# Shaping a minibinder against a putative pre-16S rRNA nuclease

A lone tyrosine sits in a loop of the binding site on this putative pre-16S rRNA nuclease from Chloroflexota. Here a helical minibinder of 75 residues is varied against that site. The structures and every shift in binding come from computation, not experiment.

Target sequence: MIGRLLGLDYGERRIGLAISDGLGISARELTILPSRGARQDFAAIIEIAMRERAVGIVVGLPVNPNAPAGIVTQADIVRGWIADLRRETDLPVHEVSEYLSSEEARSMARMLKRRAHEPIDDLAACVILQSFLDARSRP

Starting binder: MKESEKDSYETLINMMIDFAGRKAAQETDPKIRAKYEAANRSFRELLDRLLTEDMSVEEINDELVALIEAALAIQ

Modelled complex:
Amino acid sequence: MIGRLLGLDYGERRIGLAISDGLGISARELTILPSRGARQDFAAIIEIAMRERAVGIVVGLPVNPNAPAGIVTQADIVRGWIADLRRETDLPVHEVSEYLSSEEARSMARMLKRRAHEPIDDLAACVILQSFLDARSRP
Amino acid sequence: MKESEKDSYETLINMMIDFAGRKAAQETDPKIRAKYEAANRSFRELLDRLLTEDMSVEEINDELVALIEAALAIQ
């Protein structure tokens, strides 16, 4: 039994949340958390994780392999945020590169086409969590 | 568009920039590598437009889908 995972898409003004099923097969969008500073955000995330009975947290790293050397990247900012989050919870916090396989890119395209009929709240958190779930399922 | 929508599309476009860049770096056929490099540039141009222009959600969504599908079709 894998249990439910909470996926996070960090943003300066908001944090996107997604949640998996209990079998760890599929992800869905959960909510958007307006950012009120790191300490308050971590408390809110942990409360949501407990409410959803999550057994772990997954955070996407927005790595840009073409970023010029010597520049502080968004990934560097997110890594610092993750380190702080780990201090606030006993739940395992997984980092996932936002590298997509061709299958995952195809899934993103399908989600985007479907969203023409639904609001786009935070599809990125769902894509991030689904990418982690798919990678974990590989033999 | 809303700031939350802009942030979401920015994340997705960066994921596709990474995808196309990785595919180009792994590709040994120079003609196919050039196609992935062109796809990477197209995603970067879309990101620049998102950040500097007032794009509608419909515009960015349609263009992103088209670029992803084109990148997946590269042979």

The tyrosine is the target's Y99. Binder helix 1 runs from target R13 and R14, past A124, to Y99, while helix 3 lies along the target helix spanning S102 to K113. Each round makes replacements in the incumbent, the best design so far, and is judged against it.

## Along helix 1

What does E3L do at the start of helix 1?

It is predicted to be tolerated, and the incumbent stays. Glutamate forms a salt bridge with target R13, whereas leucine only rests against that arginine. Binder M15 and I68 also lose touch with target M108. The charge pair appears dispensable.

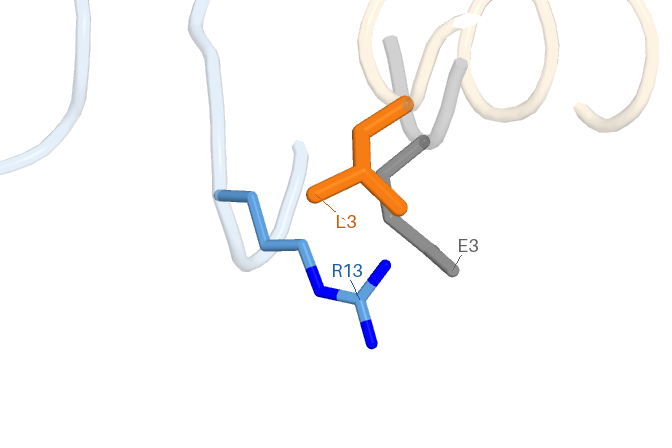
E3L beside target R13, with the old side chain in gray, the new one in orange and target residues in blue. Dashes in these pictures mark polar contacts in a single prediction; the text goes by what most predictions agree on, which may be fewer bonds.

How does D7L+S8L+R44K fare?

It comes out far behind in the prediction and is dropped. Binder D7 and S8 only graze the target. As leucines, the first reaches target R14 and I32 and the second I120 and L123, but binder S4 loses target R14 and binder F19 loses target S101. Position 44, in helix 2, has no lasting contact either way. This charged end of the site may prefer small polar partners, though no replacement is tested alone.

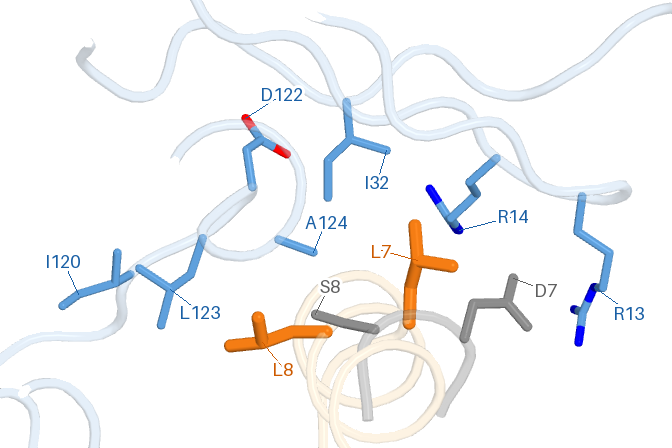
D7L+S8L among target residues including R13, R14, I32, I120 and L123.

Does I13M make a difference?

The prediction is essentially unchanged, so isoleucine stays. Neither side chain holds a contact with the target, and a new touch between binder N61 and target A116 brings no evident benefit.

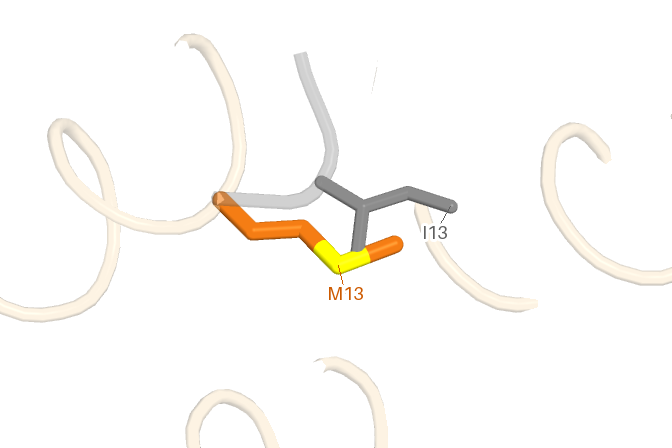
I13M, with no target residue near enough to be drawn.

## Around the target's Y99 loop

What comes of F19L+N40D+E69A?

The set is predicted to be advantageous and becomes the incumbent. Binder F19 lies against target L100, S101 and S102, while the smaller leucine only brushes that area. Position 40, in helix 2, stays off the target, and A69, in helix 3, gives up a salt bridge to target K113.

Elsewhere, binder K2 and E5 gain salt bridges to target D121 and R115 respectively, binder E3 loses its bridge to R13, and binder Y9 moves from target I120 to L123. Helix 1 may be settling differently, but the credit cannot be assigned to one replacement.

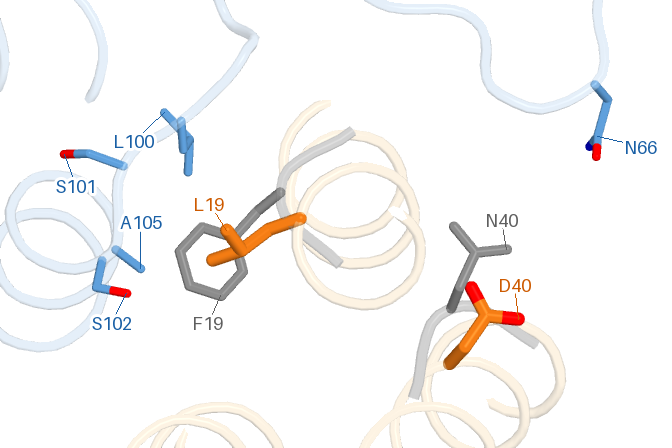
F19L+N40D, shown with target N66, L100, S101, S102 and A105.

Where does D18N+L19F+L64F land?

It comes out about level in the prediction and is not kept. Binder N18 retains target Y99 but lets go of V63, and the restored F19 leans on target S101 and S102. In helix 3, F64 reaches target M108 as well as L112, while binder M15 loses M108 and E98. The larger rings may simply trade one contact for another.

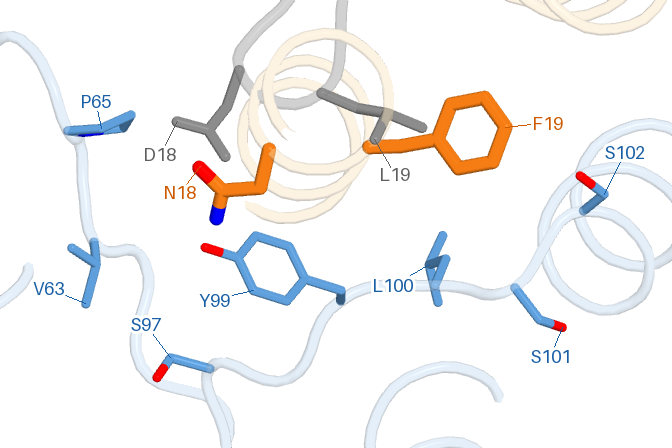
D18N+L19F near target V63, P65, Y99, L100, S101 and S102.

## The edges of the interface

What happens with V57E, in helix 3?

It comes out ahead in the prediction and is carried forward. Valine skims target R115, and glutamate is just as lightly engaged with A116, E118 and P119. The clearer changes are in helix 1: binder S8 gains a hydrogen bond to target D9 and contact with I120, and binder S4 meets target R13. The salt bridges of binder K2 and E5 disappear, but so does a close approach between E5 and the like-charged target D121. The benefit may therefore come indirectly, through a shifted pose.

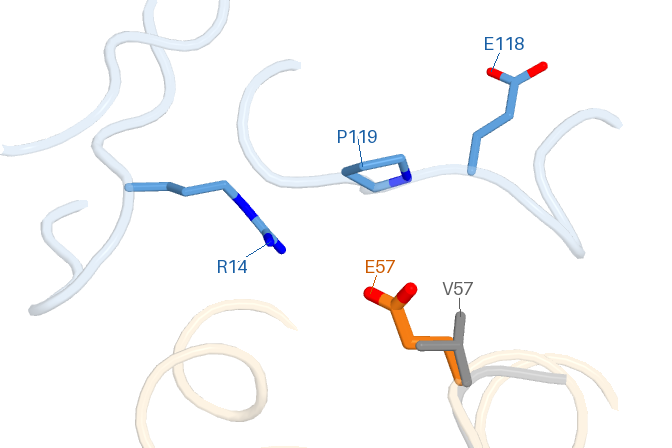
V57E with target R14, E118 and P119, the old binder laid onto the new pose.

And D62E, further along that helix?

The longer acid is predicted to be tolerated, leaving the incumbent in place. The charge is the same, and neither residue engages the target consistently.

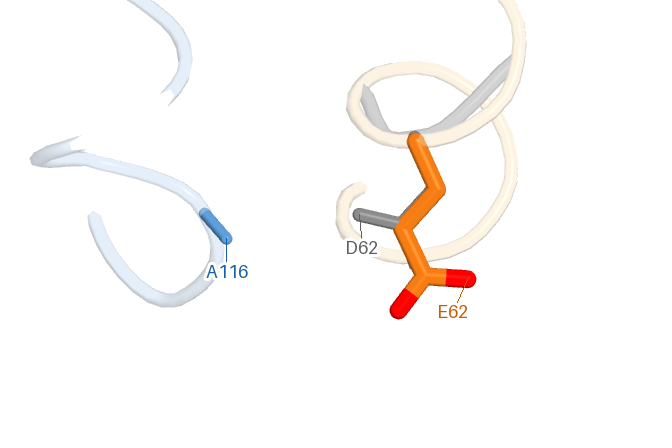
D62E with target A116.

How does L47E, in helix 2, turn out?

It is predicted to be neutral and is not adopted. Leucine and glutamate both make only glancing contact with target N64, which may be why such different side chains serve equally. Binder D18 loses target Y99 at no apparent cost.

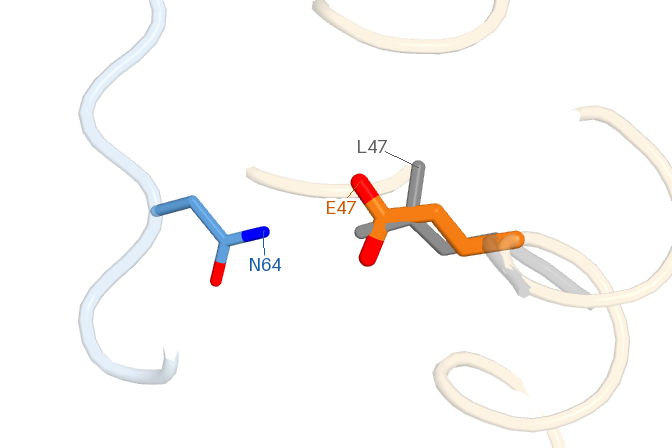
L47E beside target N64.

## Back along helix 1

What is the effect of L19K?

It is predicted to be damaging, so leucine stays. L19 now rests against target S101. Lysine instead contacts target L100 and A105, with hydrogen bonds to S102 and the L100 backbone, while binder R22 loses its own bond to that backbone. Lysine may be displacing a useful neighbor while paying to shed water from its charge. Added hydrogen bonds need not mean a net gain.

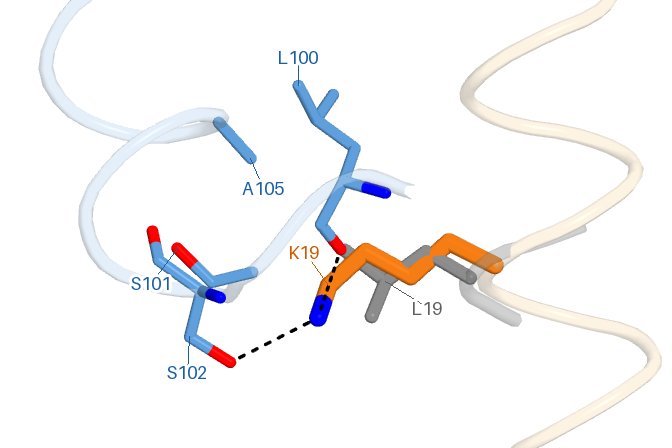
L19K among target L100, S101, S102 and A105.

What about the charge reversal E10K?

This replacement is predicted to be advantageous and joins the incumbent. Neither residue has a persistent target partner, so the contacts do not explain the gain. Longer-range electrostatics or an effect on the binder's own helix is possible.

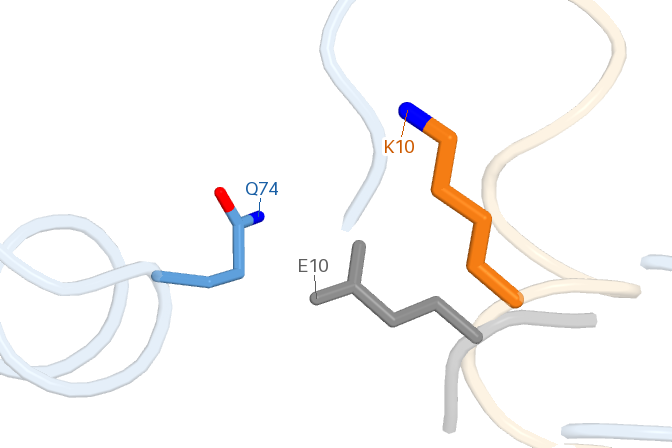
E10K with target Q74.

## The ends of helix 3

How does R22A+E58Q+L72F compare?

It is predicted to be severely damaging and is discarded. In helix 1, alanine cannot reproduce R22's contact with target Y99 or its hydrogen bond to the L100 backbone. Binder Q58 keeps target H117 and adds a hydrogen bond to it. Binder F72 exchanges leucine's fit against target S102, A105 and R106 for a backbone hydrogen bond with R106, and binder K23 loses its bond to S102. The losses at positions 22 and 72 are plausible causes, but they cannot be separated.

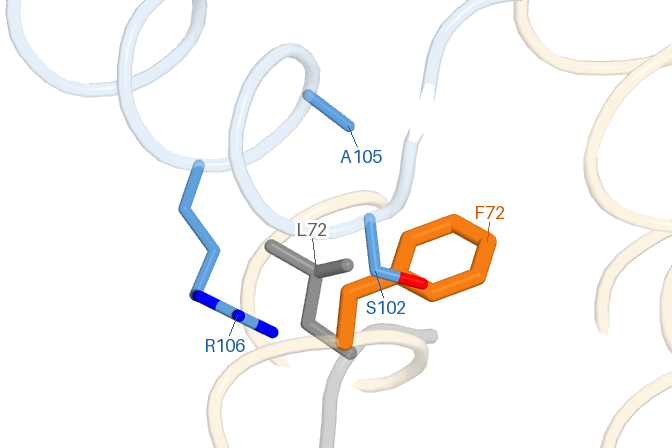
L72F beside target S102, A105 and R106.

What follows from E57P?

The variant falls far behind in the prediction, and glutamate stays. Its faint contacts with the target loop from A116 to I120 vanish. Binder E5 also loses target R14, and binder D7 loses target G11 and a hydrogen bond to the E12 backbone. Proline restricts the backbone and removes the charge, either of which could disturb the pose that glutamate seems to support.

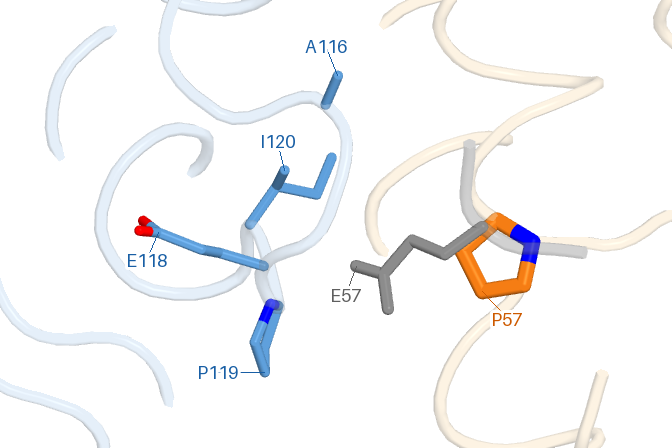
E57P near target A116, E118, P119 and I120.

## Across the binding face

What does L12R+E58N+I68T bring?

It is predicted to be very damaging and is set aside. In the incumbent, binder L12 nestles among target M108, L112 and A124, binder E58 meets H117, and binder I68 covers A105 and A109. The variant cannot be placed reliably, so its contacts are unknown. Putting charge at position 12 and polarity at 68 probably spoils nonpolar packing, though this round isolates neither.

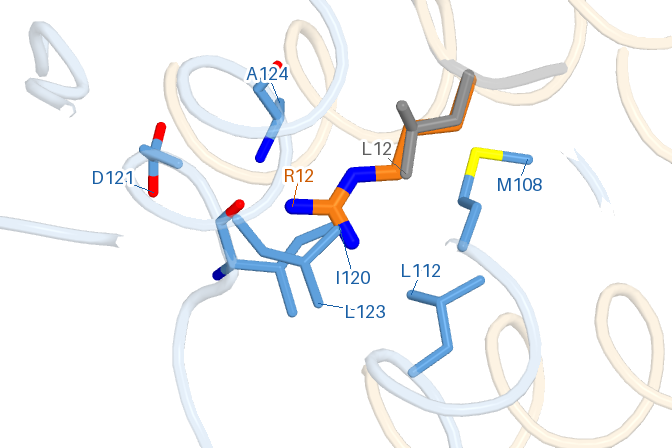
L12R laid onto the earlier design's pose, among target residues including M108, L112 and A124.

How does the design respond to L19F+A38E+E57V?

It comes out far behind in the prediction, so the incumbent stands. Binder F19 spreads over target L100, S101 and S102, position 38 in helix 2 remains out of contact, and binder V57 again skims target R115. Binder S4, E5 and D7 lose target R13, R14 and G11 respectively, and E5 moves back near the like-charged target D121. This partly reverses the changes seen with V57E, making valine a suspect, although the other replacements may contribute.

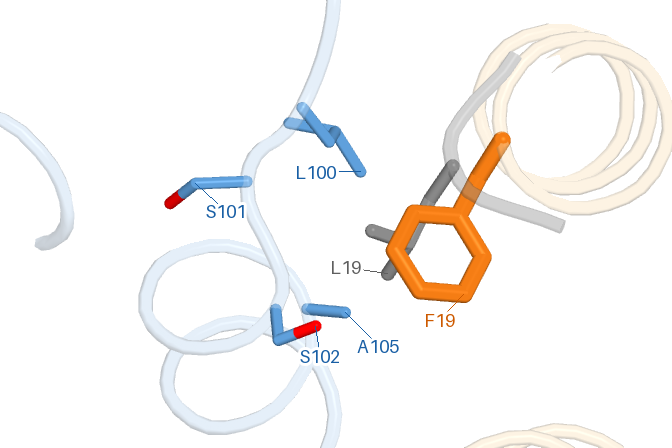
L19F with target L100, S101, S102 and A105.

What does E5N do, early in helix 1?

It comes out behind in the prediction and is not retained. Glutamate lies against target R14, whereas asparagine bonds to the backbone of target I120. Binder S4 gains a hydrogen bond to R14, but binder D7 and S8 lose their packing against target G11 and D121 respectively. An acid near the arginine may help hold this end of the helix in position.

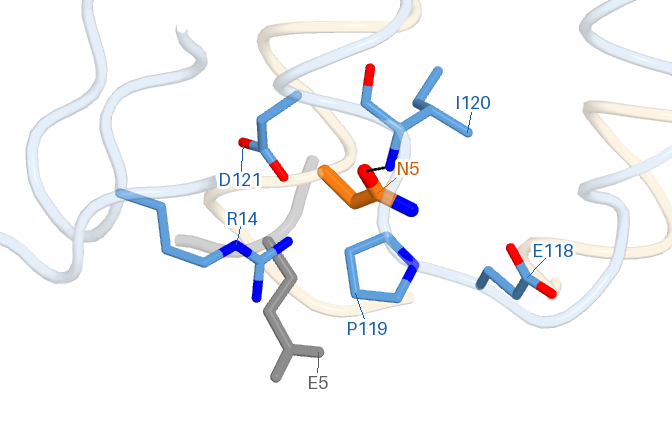
E5N with target R14, E118, P119, I120 and D121.

And what about L12K?

Lysine is predicted to be severely damaging, and leucine stays. Where L12 fits against target M108, L112 and A124, the variant yields no dependable arrangement of the complex. Position 12 is changed alone here, and the result echoes the set containing L12R, suggesting that this nonpolar patch cannot accommodate a buried positive charge.

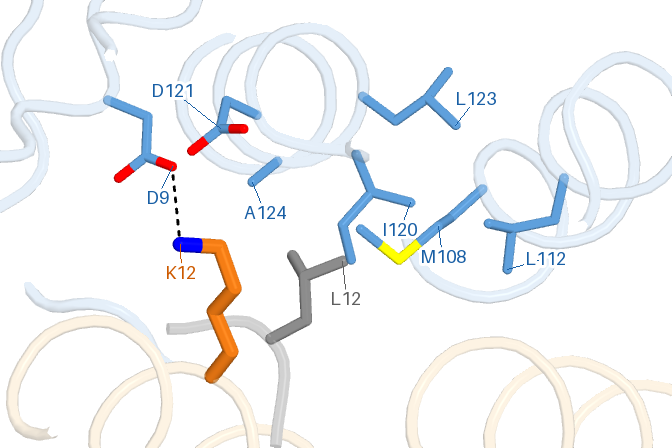
L12K laid onto the earlier design's pose, among target residues including D9, M108, L112 and A124.

## The interface as a whole

The best design carries E10K+F19L+N40D+V57E+E69A. It comes out far ahead of the start in the prediction, with a confidently modelled interface.

Final binder: MKESEKDSYKTLINMMIDLAGRKAAQETDPKIRAKYEAADRSFRELLDRLLTEDMSEEEINDELVALIAAALAIQ

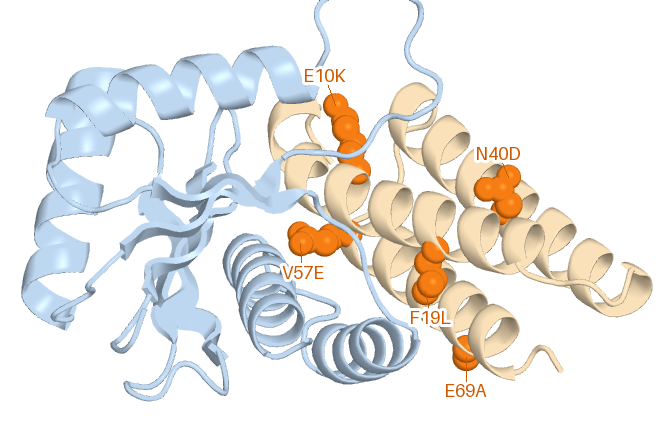
The final complex, with the target in pale blue, the binder in pale orange and side chains that differ from the start as orange spheres.

The predictions favor a nonpolar center, most clearly leucine at binder position 12 against target M108, L112 and A124. Binder M15 and M16, never varied, extend that surface toward target L100, V127 and A105, while binder L64, V65, I68 and L72 line the target helix from S102 to K113.

Around this center they favor polar side chains: binder E5 by target R14, D7 bonding to the target's E12 backbone, S8 to target D9 and D121, and R22 and K23 reaching the target's Y99 loop and S102. Glutamate at binder position 57 and lysine at 10 are each favored despite little or no direct contact, and leucine suits position 19.

They argue against lysine at binder positions 12 and 19, proline or valine at 57, and asparagine at 5. Less certainly, because these were tried only in combination, they also disfavor arginine at 12, leucines at 7 and 8, alanine at 22, threonine at 68 and phenylalanine at 72.